The site considered here posed a mixed chemical problem: its helices and neighboring strand offered greasy side chains interspersed with charged and polar ones, and a binder had to cover the first kind without stranding the second. The target was the quinol monooxygenase YgiN from Bacteroidota, and the binder was a nanobody, numbered sequentially along its chain.

Target sequence: MIQSKENIVITATYQVGEENLPVVLELLRQVQSLSVLESGCMYYQAHQTMENPGEIFLYEIYENEKALNQHRLSQHFQEIVVQQIVPLLQSRNVSILKPII

Starting nanobody: QVQLQESGGGLVQAGGSLRLSCAASGRTDRLKIMGWFRQAPGKEREFVATIRTSDGKTYYTDSVKGRFTISRDNAKNTVYLQMNSLKPDDTAVYYCAAGLESGLDGSLISSYDYWGQGTQVTVSS

Computed backbone of the complex, before any changes:
């Protein structure tokens, strides 16, 4: 839950072909389980669109910019997200957001 | 899938110049931003300069404006950082970074996906 205007929100949409979907889902499970253990990660959830299983939506909340940077430089982000997930995606779109209220 | 390799670091006297290079290999056709960050001992990694691959537009942190120039050779997928009028405060490990997302703030670490191993720059007084 948002608790400060310093909090950083990440949204991401992945498009994944049918042949790669099972492996991407398993890799995301691993990333989520490790990300929620980060002291600065307040929320991390991967979602699958109900009508389009190949469309994945990530919603993440970090305490501040430092916490987001620590996530993006972490071993699980670099080794799983960048090295393994990203090459399997048809597309990725990321937004870095600040709370208005 | 993208590998970044820095070179050109070293020891230089204050007032001198160095040129850093970052060679990108692999699937480089989708890179949208490339940039340089630096990290001094005991400090957090900080933004130095970035270049947008689509139009070559550049941005710099204030402390290096007028002294450092970032440029890119599209044919070689190589980014350069020309560093002139170097000061002892410029001493750091310099990291090359590259990102896949357009529209993100290039001064933020979180906008980059790939990182090099870094090259040491030491400026003596």
């Amino acid at each position: 839950m948002i608790q400060s205007k310093e909090n950083i929100v990440i949204t991401a949409t992945y498009q994944v072909g049918e042949e790669n979907l099972p492996v991407v889902l398993e890799l995301l499970r691993q990333v989520q389980s490790l990300s929620v253990l980060e002291s600065g990660c307040m929320y991390y959830q991967a979602h699958q669109t109900m009508e389009n299983p190949g469309e994945i939506f990530l919603y993440e909340i970090y305490e501040n910019e430092k916490a987001l940077n620590q996530h993006r430089l972490s071993q699980h982000f670099q080794e799983i997200v960048v090295q393994q997930i990203v090459p399997l995606l048809q597309s990725r779109n990321v937004s870095i957001l600040k709370p208005i209220i | 899938q993208v590998q970044l390799q820095e070179s050109g670091g070293g020891l230089v006297q204050a007032g001198g110049s160095l040129r850093l290079s970052c060679a990108a290999s692999g699937r480089t056709d989708r890179l949208k931003i490339m940039g340089w960050f630096r990290q001094a001992p005991g400090k957090e990694r900080e933004f130095v300069a970035t270049i947008r691959t689509s139009d070559g537009k550049t941005y710099y942190t204030d402390s290096v404006k007028g002294r450092f120039t970032i440029s890119r050779d599209n044919a070689k997928n190589t980014v350069y950082l020309q560093m002139n009028s170097l000061k002892p405060d410029d001493t750091a490990v310099y990291y090359c970074a590259a990102g896949l997302e357009s529209g993100l703030d290039g001064s933020l670490i979180s906008s980059y996906d790939y990182w090099g191993q870094g090259t040491q720059v030491t400026v003596s007084s």

None of these binders was made or assayed; all structures and binding effects were computed.

In the starting model, the nanobody's CDR3 loop supplied most of the interface. Its E101 and D113 formed salt bridges with target R92, L104 lay against target I96, and I109, S110 and Y114 met the helices. Framework residues Q1, E44 and W115 reached target P87, K66 and L73, respectively. Each candidate was built on the best design so far, called the template, and compared with it. All the changes fell in CDR3.

What L104K did to predicted binding was weaken it. The leucine had rested against I96 on the target's strand, whereas the lysine candidate could not be placed reliably on the target. A charged amine was presumably a poor neighbor for that hydrocarbon surface.

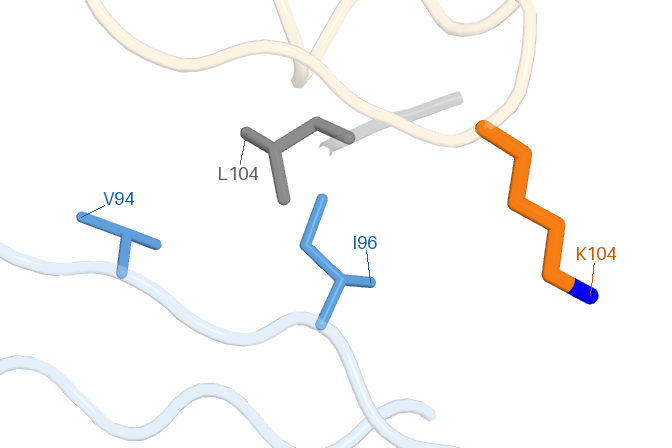
L104K laid onto the template's pose near target V94 and I96, with the old side chain gray, the new one orange and target residues blue. Dashes in these pictures mark polar contacts in a single prediction; the discussion ignores those that don't recur across predictions.

For the S110G candidate, the predicted strength of binding persisted at about the same level. Glycine gave up serine's contact with target L68 but preserved the backbone hydrogen bond to R72, and elsewhere binder E101 gained a contact with target N93. The serine hydroxyl therefore appeared dispensable. With no clear gain, the template stayed as it was.

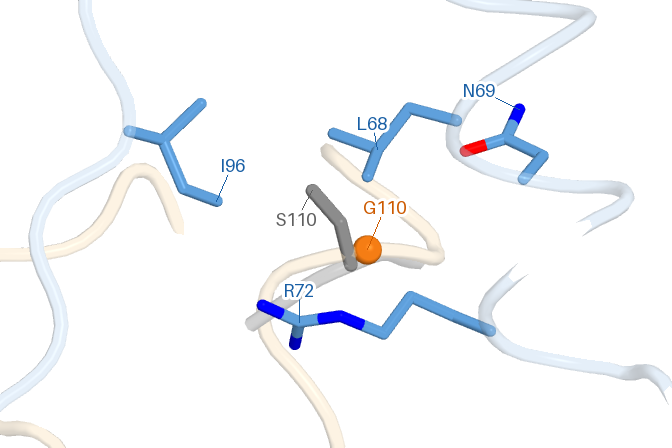
S110G beside target L68, N69, R72 and I96.

When introduced into this binder, S110E severely impaired predicted binding. Serine's contacts with target L68 and R72 gave way to an uncertain docking arrangement. Glutamate might seem a natural partner for a nearby arginine, but a long, charged side chain probably could not fit where the backbone approached the helix so closely.

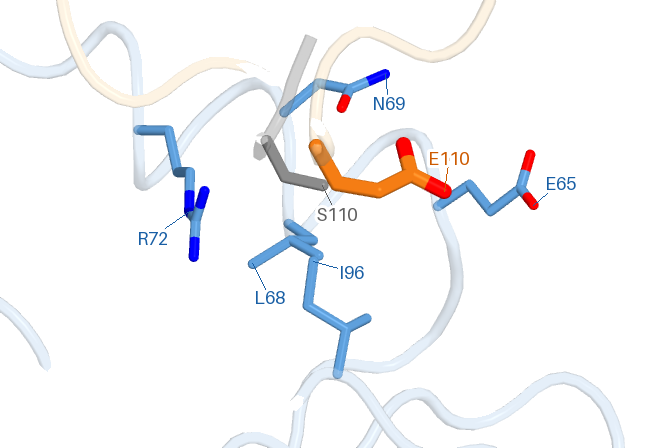
S110E among target E65, L68, N69, R72 and I96.

For I109L, predicted binding was higher. Both isomers lay against N69 and L73 on the target's helix, so the list of partners did not explain the gain. Moving the branch one carbon away from the backbone may have let the same hydrocarbon volume fit more comfortably. The template now carried L109.

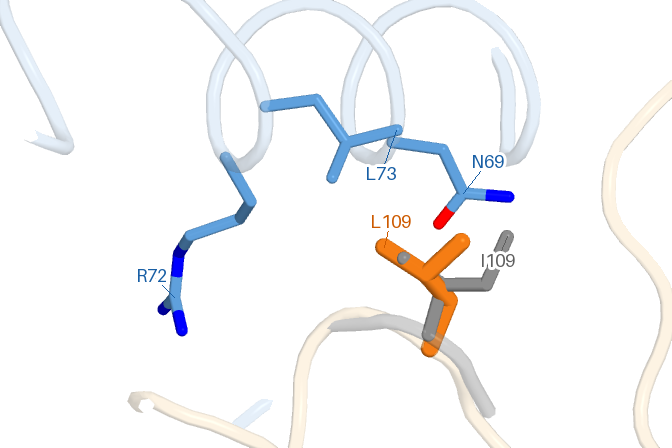
I109L next to target N69, R72 and L73.

What L108V did to modelled binding was weaken it sharply. The leucine had only grazed target E65 and I96, yet the valine candidate found no dependable pose. Such light contacts hardly accounted for the loss; the leucine may also have supported the shape of the loop.

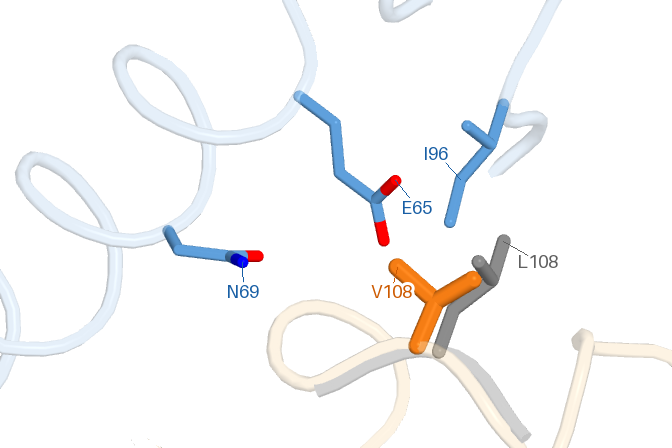
L108V superimposed on the template's pose, with target E65, N69 and I96.

For the L108S candidate, the computed strength of binding shrank greatly. Replacing the same lightly touching leucine with a small polar residue again left the complex poorly defined. Together with valine, serine suggested that this position needed leucine's reach or shape, since hydrophobic character alone had not sufficed.

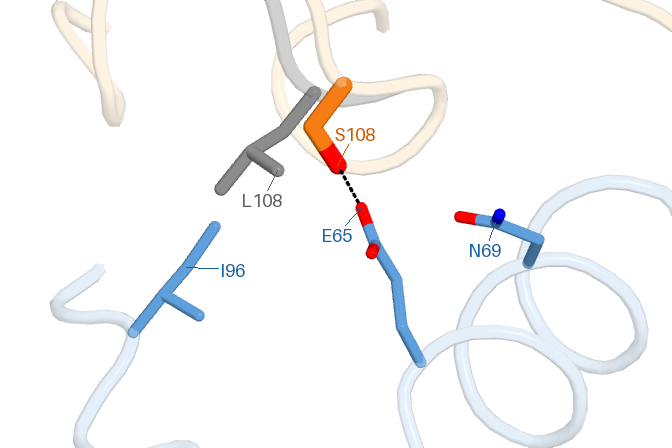
S108 replacing leucine in the L108S change, near target E65, N69 and I96.

Once placed in the template, L109V was predicted to impair binding heavily. Leucine had spanned target N69 and L73, while valine yielded no trustworthy arrangement. Valine branches like the original isoleucine but is a carbon shorter, so insufficient reach was a likely cause.

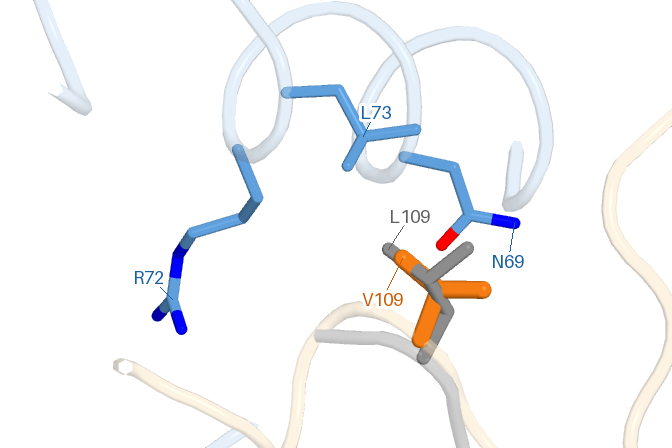
L109V alongside target N69, R72 and L73.

For S110W, expected binding was far lower. In this template, serine nestled against target L68 and R72 while its backbone hydrogen-bonded to R72. No convincing complex emerged with tryptophan, whose large rigid ring probably pushed the loop away from the helix.

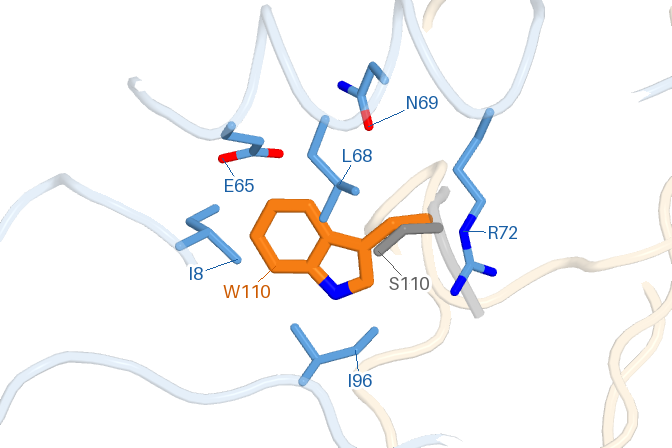
S110W surrounded by target I8, E65, L68, N69, R72 and I96.

What D113G did to predicted binding was reduce it drastically. The aspartate had formed a salt bridge with target R92, and without it the nanobody's position became uncertain. Glycine removed the carboxylate and added backbone flexibility, either of which could have loosened this end of the loop.

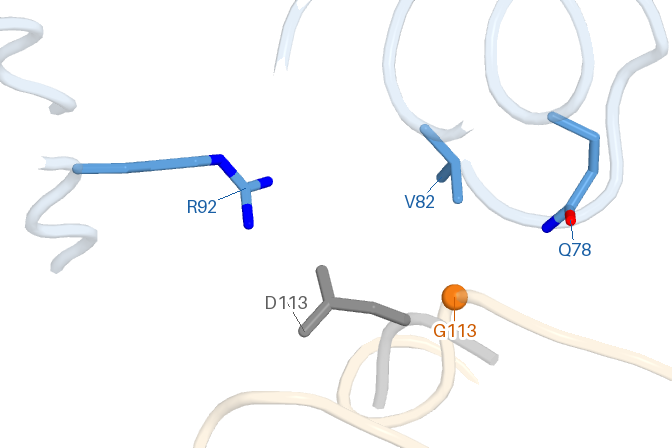
D113G near target Q78, V82 and R92.

For the L109G candidate, the modelled strength of binding fell steeply. Glycine had no side chain to take over leucine's contacts with target N69 and L73, and no reliable pose was found. This agreed with the inference from valine that the helix needed a substantial side chain to cover it.

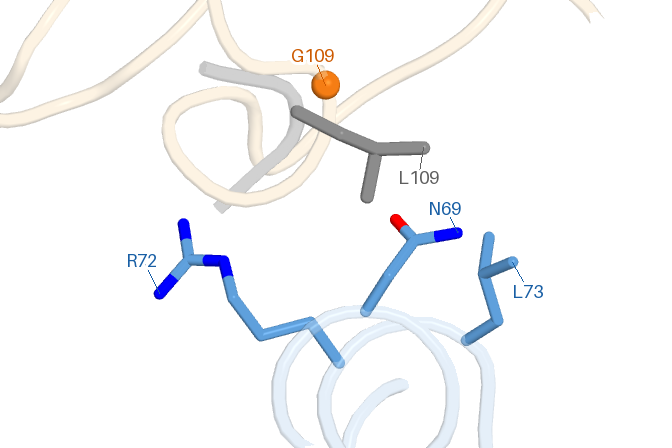
L109G facing target N69, R72 and L73.

When introduced into the nanobody, L104F greatly impaired computed binding. Leucine's contact with target I96 was replaced by an ill-defined interface. Since phenylalanine is also hydrophobic, greasiness was evidently not enough. Taken with the lysine result, this suggested a preference for a compact aliphatic group at the strand.

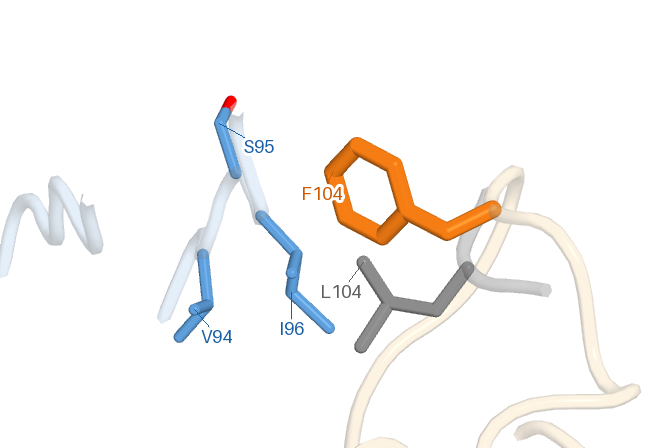
L104F by target V94, S95 and I96.

For D113H, predicted binding was much lower. Histidine could not reproduce aspartate's salt bridge to target R92, and the candidate did not dock convincingly. Unlike glycine, histidine added no unusual backbone freedom, so the missing negative charge became the simplest explanation for both losses.

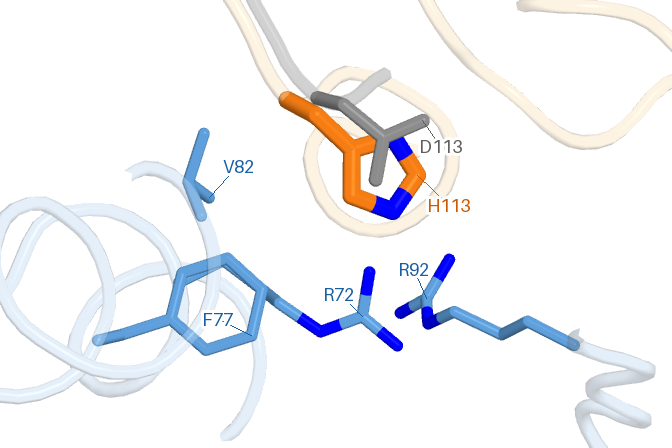
D113H amid target R72, F77, V82 and R92.

What S110T did to expected binding was weaken it markedly. Serine had fitted against target L68 and R72, but threonine left the pose unresolved despite retaining the hydroxyl. Even one added methyl group seemed too much, consistent with the crowding inferred for glutamate and tryptophan.

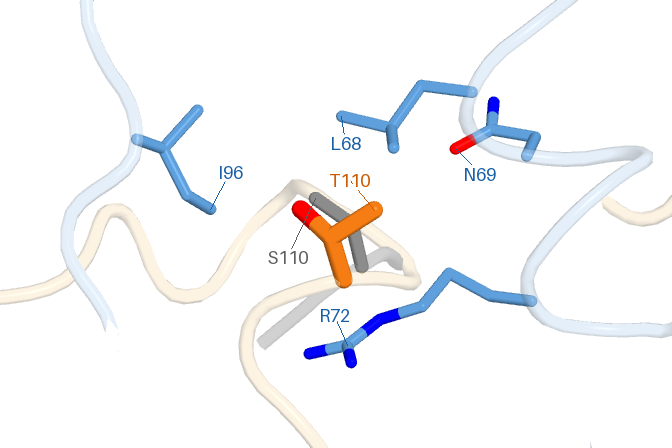
S110T close to target L68, N69, R72 and I96.

For the E101D candidate, the predicted strength of binding grew. Aspartate kept both the salt bridge to target R92 and the contact with V94, so the partners alone did not reveal why. A shorter side chain has fewer rotatable bonds and may have presented the same charge at a smaller cost in flexibility. D101 joined L109 in the template.

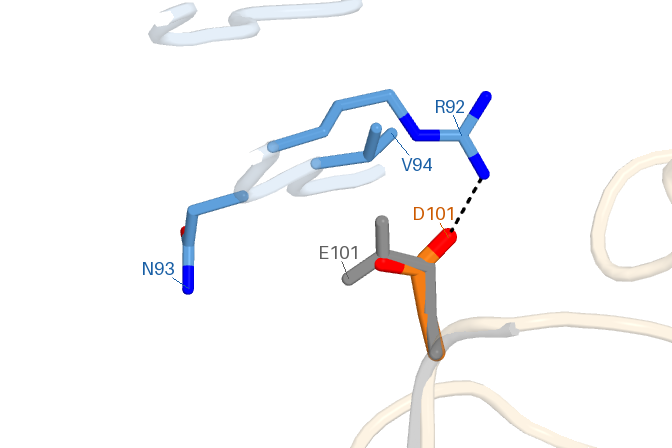
E101D with target R92, N93 and V94.

When introduced into this template, S110A greatly improved predicted binding. Serine had touched target L68; alanine touched both L68 and R72 and retained the backbone hydrogen bond to R72. Serine had also reached R72 in an earlier template, so that contact was probably not the whole explanation. A methyl group plausibly filled a tight, partly nonpolar space that glycine left empty and larger residues overfilled, without burying a hydroxyl. A110 was carried forward.

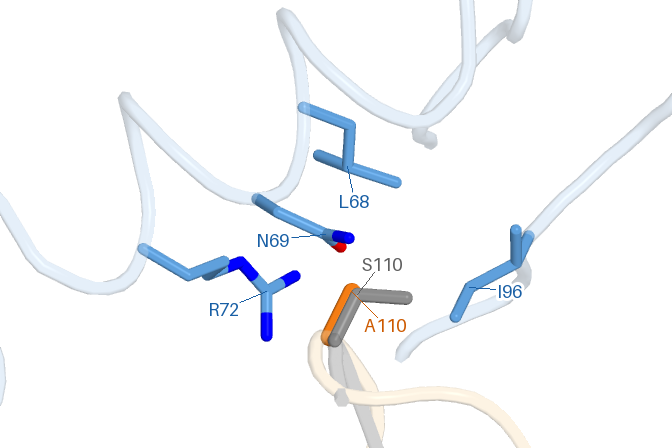
S110A shown with target L68, N69, R72 and I96.

For L109T, modelled binding was far lower. Threonine still touched target N69 but lost leucine's contact with L73. Being shorter and more polar, it was presumably ill suited to covering that target leucine, which matched the pattern seen with valine and glycine.

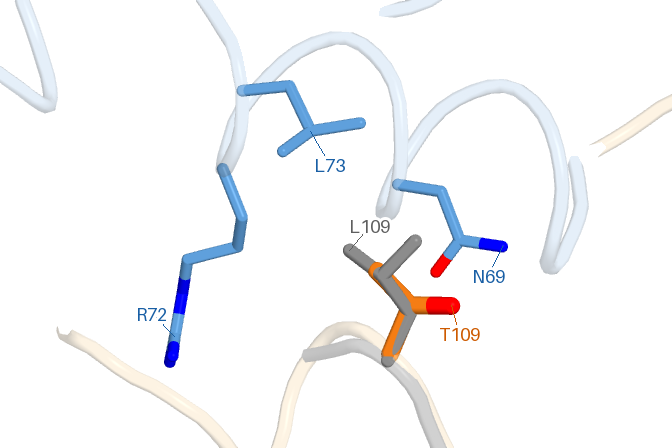
L109T adjacent to target N69, R72 and L73.

The best design overall combined E101D, I109L and S110A. Its interface was modelled with confidence, and it was predicted to bind far better than the starting nanobody.

Final nanobody: QVQLQESGGGLVQAGGSLRLSCAASGRTDRLKIMGWFRQAPGKEREFVATIRTSDGKTYYTDSVKGRFTISRDNAKNTVYLQMNSLKPDDTAVYYCAAGLDSGLDGSLLASYDYWGQGTQVTVSS

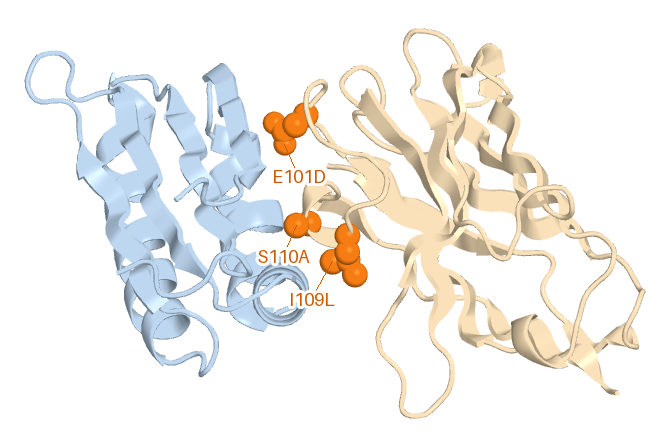
The whole final complex, with the target pale blue, the binder pale orange and side chains that differ from the start as orange spheres.

For this target, the predictions favored a closely fitted CDR3 combining aliphatic and acidic side chains. At the helix, they favored leucine at binder position 109, long enough to reach target L73, and alanine at 110, small enough to sit against target L68 while its backbone bonded to R72. At the strand, they favored aspartates at binder positions 101 and 113, both paired with target R92, and leucines at 104 and 108, both touching target I96 in the final model. Binder Y114 and the framework also contacted the target, but were never varied.

The changes to avoid were anything larger than serine at 110, shorter side chains at 108 or 109, a positive charge or aromatic ring at 104, and loss of the carboxylate at 113. Size and shape appeared to matter as much as chemical class, because even conservative replacements moved predicted binding a long way.